Side-chain recognition between a nanobody and a fungal protein

The target is an aminoglycoside phosphotransferase domain-containing protein from the Colletotrichum destructivum species complex.

Target sequence: MTIDSLWPTLDETTKQRYVKRAVDICKELNAAATGTSISGVDGGVLSELYLEADGDCSPQTLRKTSLALGMDCSRLVFYHCDMGPTNFLFDPVDHSAGVIDWEMAGFVPLEWVRTKYRVSAGFNLCGGDQLDYRRRVQACLGEEGFTDVSSAFMEMSNKKFLAREQK

Starting nanobody, numbered sequentially rather than by an antibody convention: QVQLQESGGGLVQPGGSLRLSCAASGSISDINVMGWYRQTPGNQRELVATISNTGETNYADSLKGRFTISRENAENTVYLQMNSLKPEDTAIYYCKYLGVGRYYNLYDYWGQGTQVTVSS

The predicted pose of the binder on its target:
């Protein structure tokens, strides 16, 4: 079952276990491979709309956005990019985990791993406290030594939105 | 979905003051901009002021200094303090919420509008 469907039925201990498992998977992916451009697994376009500019997700554009946000682009790590609560599966009996929908997998700056959990509405739960899952994952990543550029991302996004509203 | 509740409009004499409020509820995104627009009959809605969830503000040039936008994040409520009101400020004032969806897509919601009338 997905984390999204399970979440309302989980006690605090099980929620923390599943969040820790998500963080461990992020770390395992990051350790499994490194890349030289911000791109998909086969070198193709990584459609990371959070880092695009003017409809462009080319590796050059994603790198430019990433550098502007203060992310370190000298070391790129492997990441799923879409590891929200609908792409995580757990068996509620034996607590085994699975991850699905790898279409967004590719190479990104390490700071993007934690940053996306802070800023992506796509990682919200469908109901209840909609931020609960992704905020717990972001916090746990911080405890594991991940940093993020979420403040810079929000500032960039707000400036873009305010500029749009002035027209 | 986001719902907006506006209040604080009404009739006031020239030189007077009004404070508008707009409370947002529902599926509030972490990245959002709220603001006020106004409209007179036969004209397009015009920007009055906006404020981001981090407190960055923007004003129409002609209204800066008389109008002040502020925000209470704990309640997702924005306020427009309107001072030194003039008859030309008479309009319907609309609250707007601009948020971000799961694919970094922009969406907006509008309030129902509240009438402000400045006349002697």
């Amino acid at each position: 079952m997905t984390i999204d469907s399970l979440w309302p039925t989980l006690d605090e201990t099980t929620k923390q276990r599943y969040v820790k498992r998500a963080v461990d998977i992020c770390k395992e992916l990051n350790a499994a491979a490194t890349g030289t451009s911000i791109s998909g697994v086969d070198g193709g376009v990584l459609s990371e709309l959070y880092l695009e500019a003017d409809g462009d997700c080319s590796p050059q554009t994603l790198r430019k956005t990433s550098l502007a946000l203060g992310m370190d682009c000298s070391r790129l790590v492997f990441y799923h990019c879409d590891m929200g609560p609908t792409n995580f599966l757990f068996d509620p009996v034996d607590h085994s985990a699975g991850v699905i929908d790898w279409e967004m997998a590719g190479f990104v700056p390490l700071e993007w791993v934690r940053t996306k959990y802070r800023v992506s509405a796509g990682f919200n739960l469908c109901g209840g406290d909609q931020l609960d899952y992704r905020r717990r994952v972001q916090a746990c990543l911080g405890e594991e030594g991940f940093t993020d550029v979420s403040s810079a991302f929000m500032e960039m996004s707000n400036k873009k939105f305010l500029a749009r509203e002035q027209k | 979905q986001v719902q907006l509740q506006e209040s604080g409009g009404g009739l006031v004499q020239p030189g007077g003051s009004l404070r508008l409020s707009c409370a947002a509820s529902g599926s509030i995104s972490d990245i959002n901009v709220m603001g006020w627009y106004r409209q007179t009959p036969g004209n397009q809605r015009e920007l009055v002021a906006t404020i981001s969830n981090t407190g960055e503000t923007n004003y129409a040039d002609s209204l800066k200094g008389r109008f002040t936008i502020s925000r209470e994040n704990a309640e997702n409520t924005v306020y427009l303090q309107m001072n030194s009101l003039k008859p030309e400020d008479t309009a319907i004032y609309y609250c707007k919420y601009l948020g971000v969806g799961r694919y970094y897509n922009l969406y907006d919601y509008w309030g129902q509008g509240t009438q402000v009338t400045v006349s002697s």

All structures and binding changes described here are computational predictions, not experimental observations.

The first variant carries Val33Leu in the nanobody's CDR1, and its predicted affinity is higher than that of the starting design. Valine lies against the target's Phe161 and Leu162, whereas leucine keeps only Phe161. Elsewhere, the binder's Tyr103 now meets target Leu49, and its Asp108 forms a salt bridge with target Arg164. The benefit may therefore come from a small resettling of the interface. This variant becomes the running best.

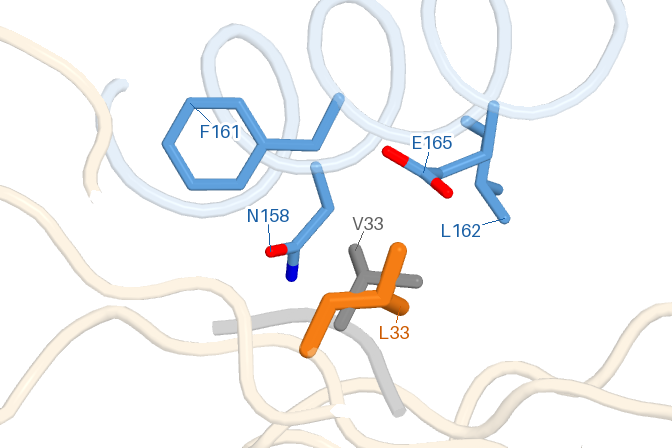
Val33Leu beside target Phe161 and Leu162, with the old side chain in gray, the new one in orange and target residues in blue. Only one of the repeated predictions is pictured each time, with dashes for its possible hydrogen bonds; the discussion ignores those that don't recur across predictions.

Val100Tyr, in CDR3, is expected to reduce affinity. Both side chains rest on the target's Phe161, so the larger ring finds no new partner. Meanwhile, the backbone hydrogen bond from binder Gly101 to target Tyr50 disappears, as does the Tyr103 contact with target Leu49. Accommodating tyrosine probably displaces the loop, and valine stays.

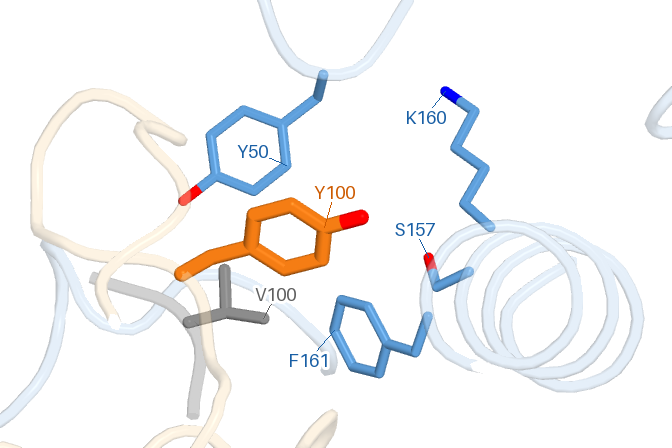
Val100Tyr with target Tyr50, Ser157, Lys160 and Phe161.

With Thr54Gly in CDR2, predicted affinity is lower than in the running best. Threonine touches the target's Met154 and hydrogen-bonds to its Asn158, while glycine only grazes Asn158. The binder's Glu56 gains contact with target Leu162, but its Tyr103 leaves target Leu49. Glycine may cost affinity by making the loop more flexible as well as removing surface. It is not kept.

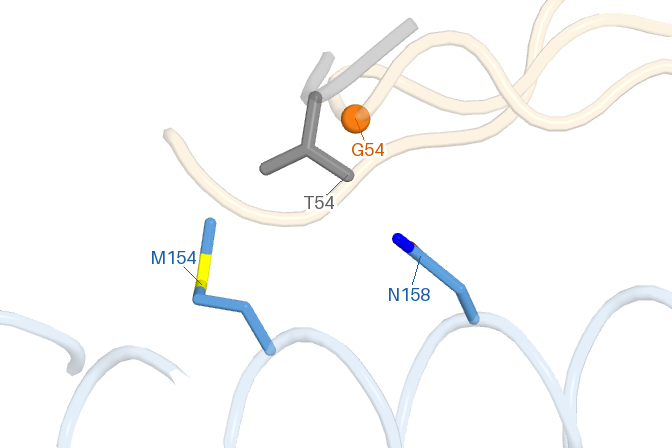
Thr54Gly with target Met154 and Asn158.

The CDR3 mutation Leu106Phe is expected to enhance affinity. Leucine sits against the target's Phe161 and Arg164, and phenylalanine retains these while also reaching Lys160. A broad ring plausibly suits this patch, where an aromatic side chain is flanked by the long hydrocarbon stems of lysine and arginine. The running best now carries Leu33 and Phe106.

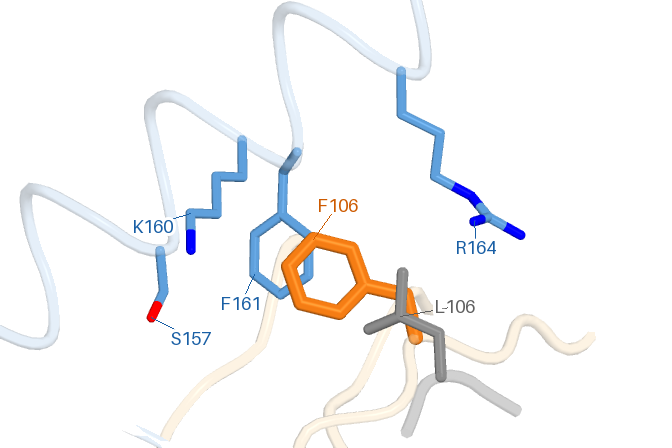
Leu106Phe with target Lys160, Phe161 and Arg164.

Arg102His, also in CDR3, leaves predicted affinity essentially unchanged. Histidine preserves the backbone hydrogen bond to the target's Tyr50 and the contact with Gly122, but gives up Ala121. The binder's Asp30 newly touches target Leu131. Because the hydrogen bond uses the main chain, arginine's length and charge seem to matter little. The running best keeps Arg102.

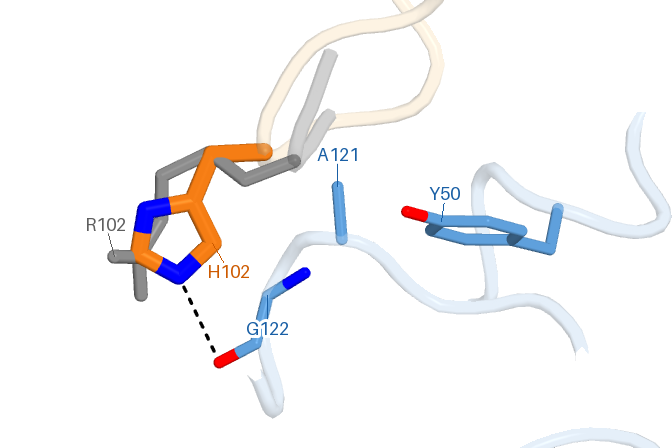
Arg102His with target Tyr50, Ala121 and Gly122.

Combining Gly99Ala and Arg102Val in CDR3 makes no appreciable difference to predicted affinity. Alanine, like glycine, only brushes the target's Phe161. Valine behaves as histidine does, holding on to target Tyr50 and Gly122 without Ala121. The pair appears tolerated, although the separate effects are unknown, and neither mutation is carried forward.

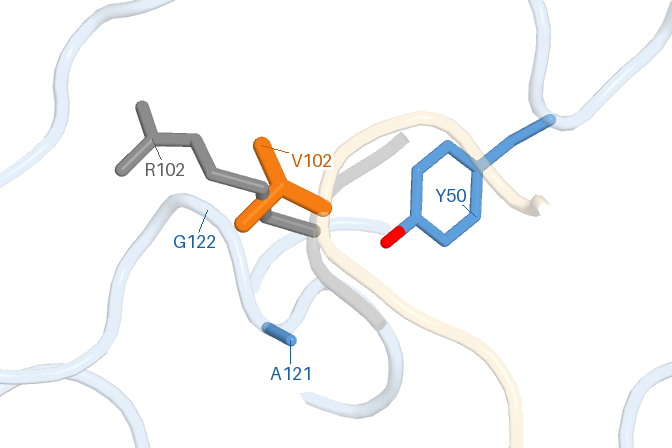
Arg102Val with target Tyr50, Ala121 and Gly122.

Predicted affinity is much lower with Asn32Val in CDR1. Asparagine has only marginal contact with the target's Asn158 and Phe161, and valine settles more firmly on Phe161. Its neighbors pay a price: Asp30 loses salt bridges to target Arg118 and Arg135, and Ile31 leaves target Val119. New contacts, including a salt bridge from binder Arg102 to target Asp82, do not make up for it. Asn32 may support the loop shape that presents these neighbors, and it is retained.

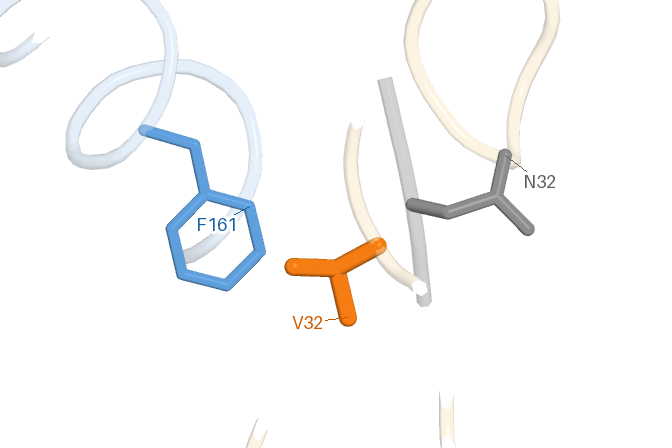
Asn32Val with target Phe161.

Tyr104Asp, in CDR3, is expected to reduce affinity sharply. Tyrosine nestles among the target's Tyr50, Phe153 and Lys160 and hydrogen-bonds to Ser157. The aspartate variant has no reliably predicted binding arrangement, so its contacts cannot be described. A short, charged side chain would probably leave this partly aromatic site unfilled and be costly to strip of water. The mutation is discarded.

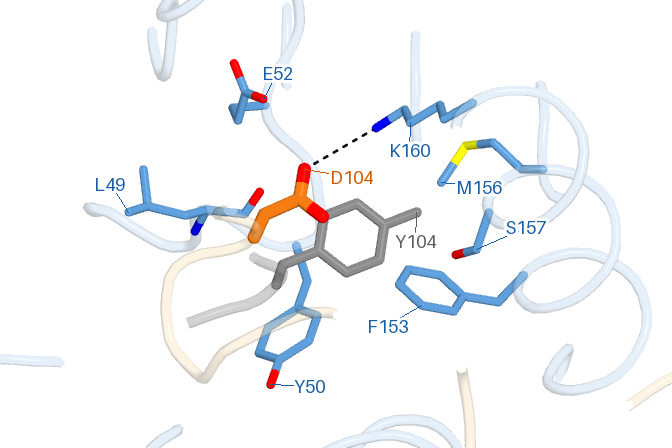
Tyr104Asp with target residues including Tyr50, Phe153, Ser157 and Lys160.

For Thr54Pro, predicted affinity is about the same as in the running best. Like glycine, proline gives up the target's Met154 and the hydrogen bond to Asn158, which it merely skims. The backbone bond from binder Arg102 to target Tyr50 also goes. The contacts do not explain why proline fares better than glycine, though its rigidity may compensate. The running best is unchanged.

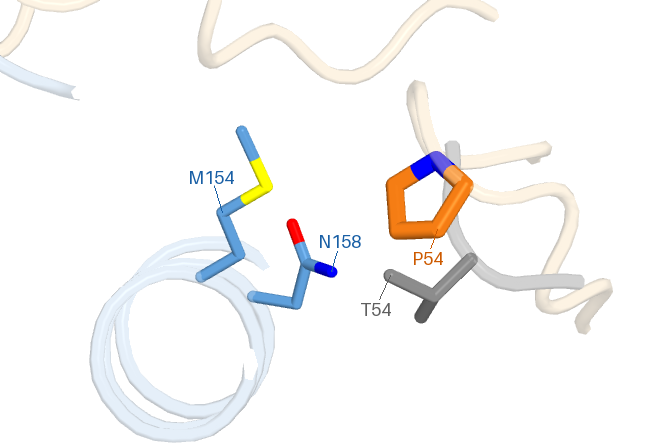
Thr54Pro with target Met154 and Asn158.

Tyr104Asn gives lower predicted affinity. Asparagine still touches the target's Tyr50 and makes a hydrogen bond to the backbone of Leu49, but it lacks tyrosine's contacts with Phe153, Ser157 and Lys160. The penalty is milder than with aspartate, perhaps because a neutral amide is easier to bury. Both results suggest that the site favors a large ring, and Tyr104 remains.

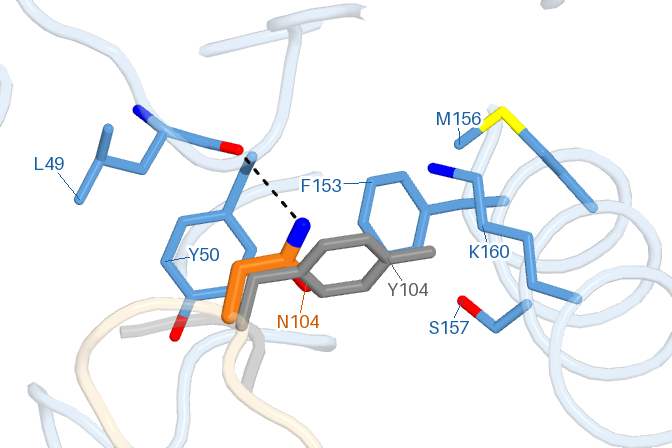
Tyr104Asn with target Leu49, Tyr50, Phe153, Ser157 and Lys160.

A large drop in affinity is predicted for Gly101Trp in CDR3. Glycine hydrogen-bonds through its backbone to the target's Tyr50, whereas the tryptophan variant cannot be placed on the target with confidence. Where the main chain approaches so closely, there is probably no room for a bulky side chain. Glycine is kept.

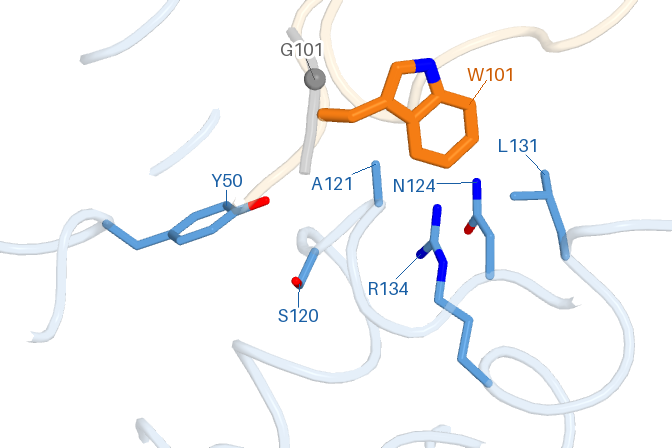
Gly101Trp laid onto the earlier design's pose, with target residues including Tyr50, Ala121, Asn124 and Arg134.

Gly99Leu is expected to reduce affinity greatly. Glycine makes only slight contact with the target's Phe161, yet with leucine the binding arrangement becomes uncertain. Since alanine is tolerated alongside Arg102Val, the likely problem is leucine's size, which may distort CDR3. The variant is set aside.

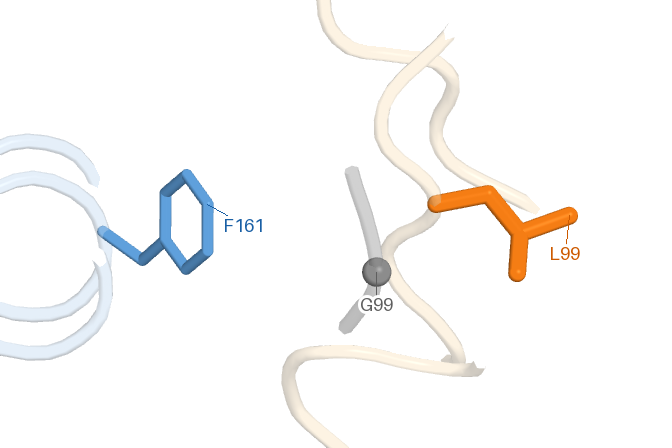
Gly99Leu with target Phe161.

With Gly101Pro, predicted affinity is again far lower. No dependable complex emerges to show whether glycine's hydrogen bond to the target's Tyr50 survives. Proline has no amide hydrogen and restricts the backbone, so the result suggests that this position needs glycine's conformational freedom as well as its small size. The running best stands.

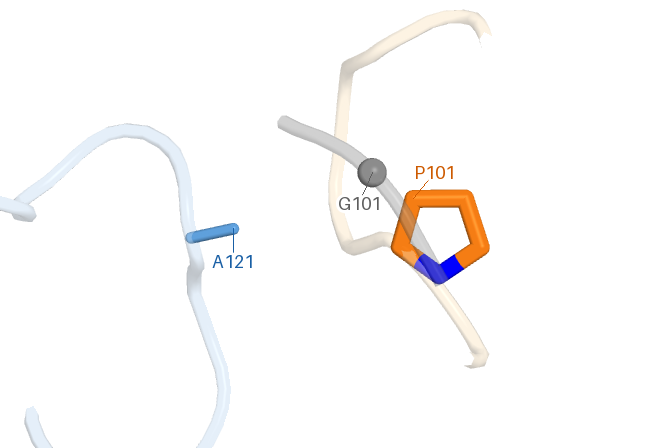
Gly101Pro laid onto the earlier design's pose, with target Ala121.

The next variant pairs Thr54Met and Glu56Asn in CDR2, and its predicted affinity is higher. Methionine gives up threonine's hydrogen bond to the target's Asn158, but keeps Met154 and extends to Ser151 and Glu155. Glu56 only grazes target Asn158 and Leu162, and Asn56 has no persistent partner. The binder's Asn58 also loses contact with target Leu162.

Methionine may cover more of the target's helix, while asparagine removes a negative charge that lies near target Glu155 in the starting design. Neither mutation is tested alone, so the credit cannot be divided. Both enter the running best.

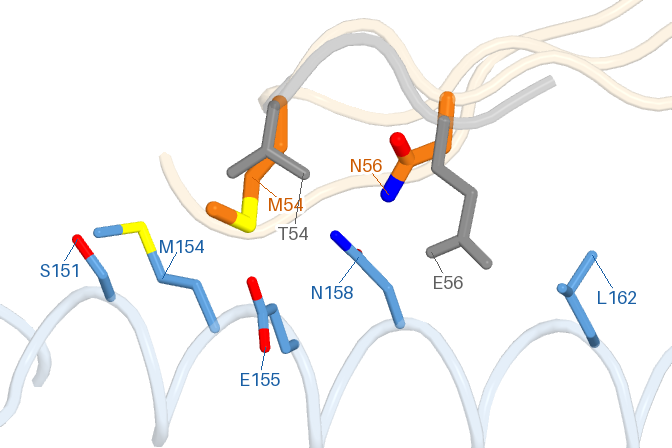
Thr54Met and Glu56Asn with target Ser151, Met154, Glu155, Asn158 and Leu162.

Together, Gly101Thr and Tyr104Leu are expected to reduce affinity severely. They replace the glycine that bonds to the target's Tyr50 and the tyrosine that spans its Tyr50, Phe153, Ser157 and Lys160, and the resulting complex is too uncertain to interpret. Both positions are sensitive in other variants, so either mutation or both could be responsible. Neither is adopted.

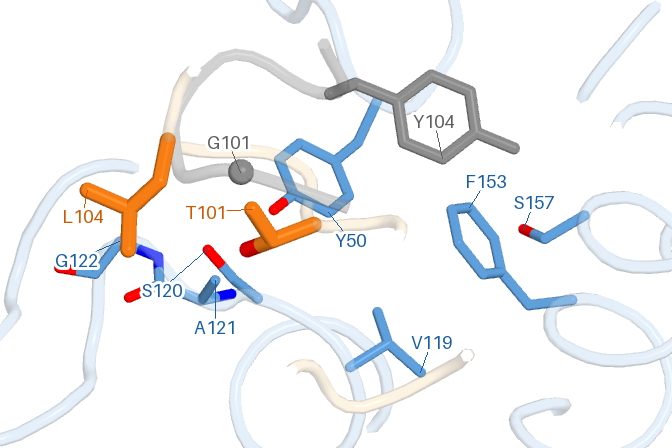
Gly101Thr and Tyr104Leu laid onto the earlier design's pose, with target residues including Tyr50, Ala121, Phe153 and Ser157.

Phe106Leu restores the starting residue, and predicted affinity is lower. Leucine still meets the target's Phe161 and Arg164 but no longer reaches Lys160. This mirrors the forward mutation and supports the inference that the ring's extra coverage helps, even with the altered CDR2. Phenylalanine stays.

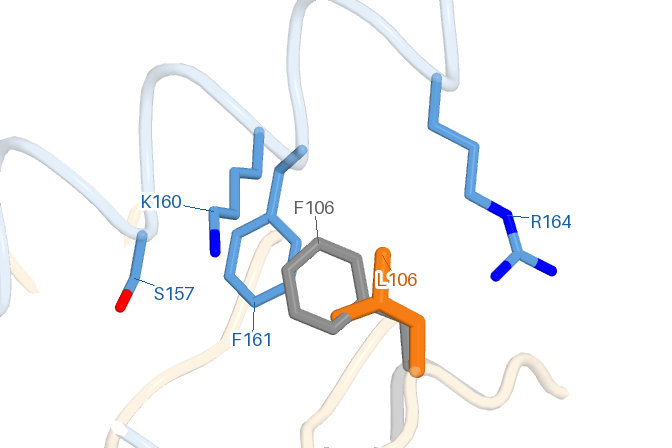
Phe106Leu with target Lys160, Phe161 and Arg164.

Gly26Asn, in CDR1, has little effect on predicted affinity. Glycine's backbone hydrogen bond to the target's Gln130 is lost, and asparagine finds no lasting partner. Hydrogen bonds appear elsewhere, between binder Arg102 and the backbone of target Gly122, and between the Phe106 backbone and target Arg164. These changes may offset one another, and the mutation is not carried forward.

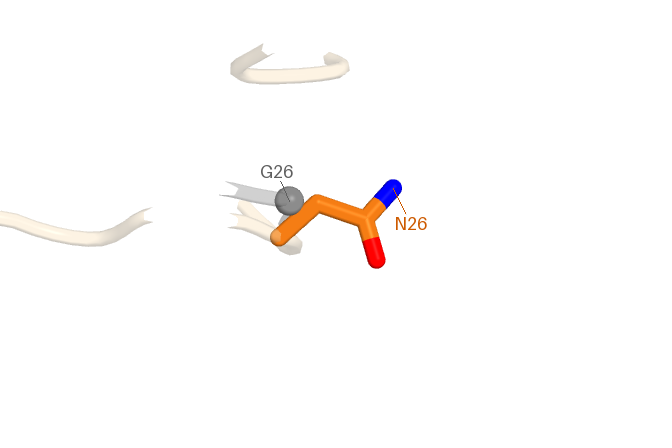
Gly26Asn, with no target residue close enough to be drawn.

The best design overall carries Val33Leu, Thr54Met, Glu56Asn and Leu106Phe. Its predicted affinity is much higher than that of the starting nanobody, and its interface is modelled with confidence.

Final sequence: QVQLQESGGGLVQPGGSLRLSCAASGSISDINLMGWYRQTPGNQRELVATISNMGNTNYADSLKGRFTISRENAENTVYLQMNSLKPEDTAIYYCKYLGVGRYYNFYDYWGQGTQVTVSS

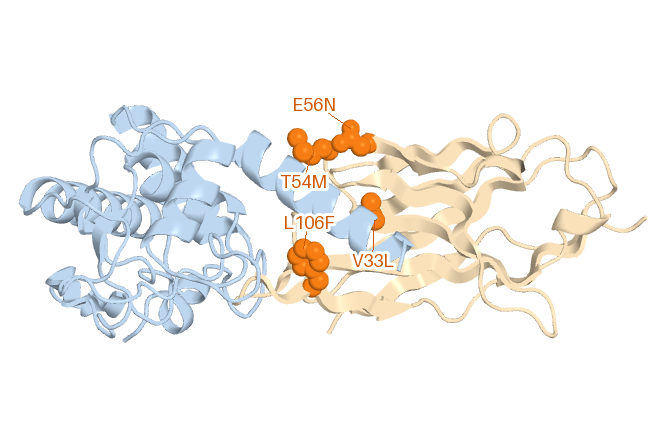
The final complex, with the target in pale blue, the binder in pale orange and the side chains that differ from the start as orange spheres.

For this target, the predictions favor nonpolar coverage of the helix around Phe161, supplied by the binder's Ile31, Leu33, Leu98, Val100 and Phe106. They prefer leucine to valine at binder position 33, an aromatic ring at 106, and tyrosine at 104, where it both fills space and hydrogen-bonds to target Ser157. In CDR2, they favor Met54 together with neutral Asn56. Complementary charges accompany this core: binder Asp30 faces target Arg118, Arg134 and Arg135, Lys96 pairs with target Glu165, and Asp108 with target Arg164.

The predictions also favor keeping the residues that appear to shape the binder's loops, namely Asn32, Gly101 and a very small residue at 99. Positions 26 and 102 are more forgiving of the mutations tried. What they disfavor is added bulk at 99 to 101, proline at 101, glycine at 54, a short polar residue at 104, and extra hydrophobic contact at 32 that comes at the expense of Asp30's salt bridges.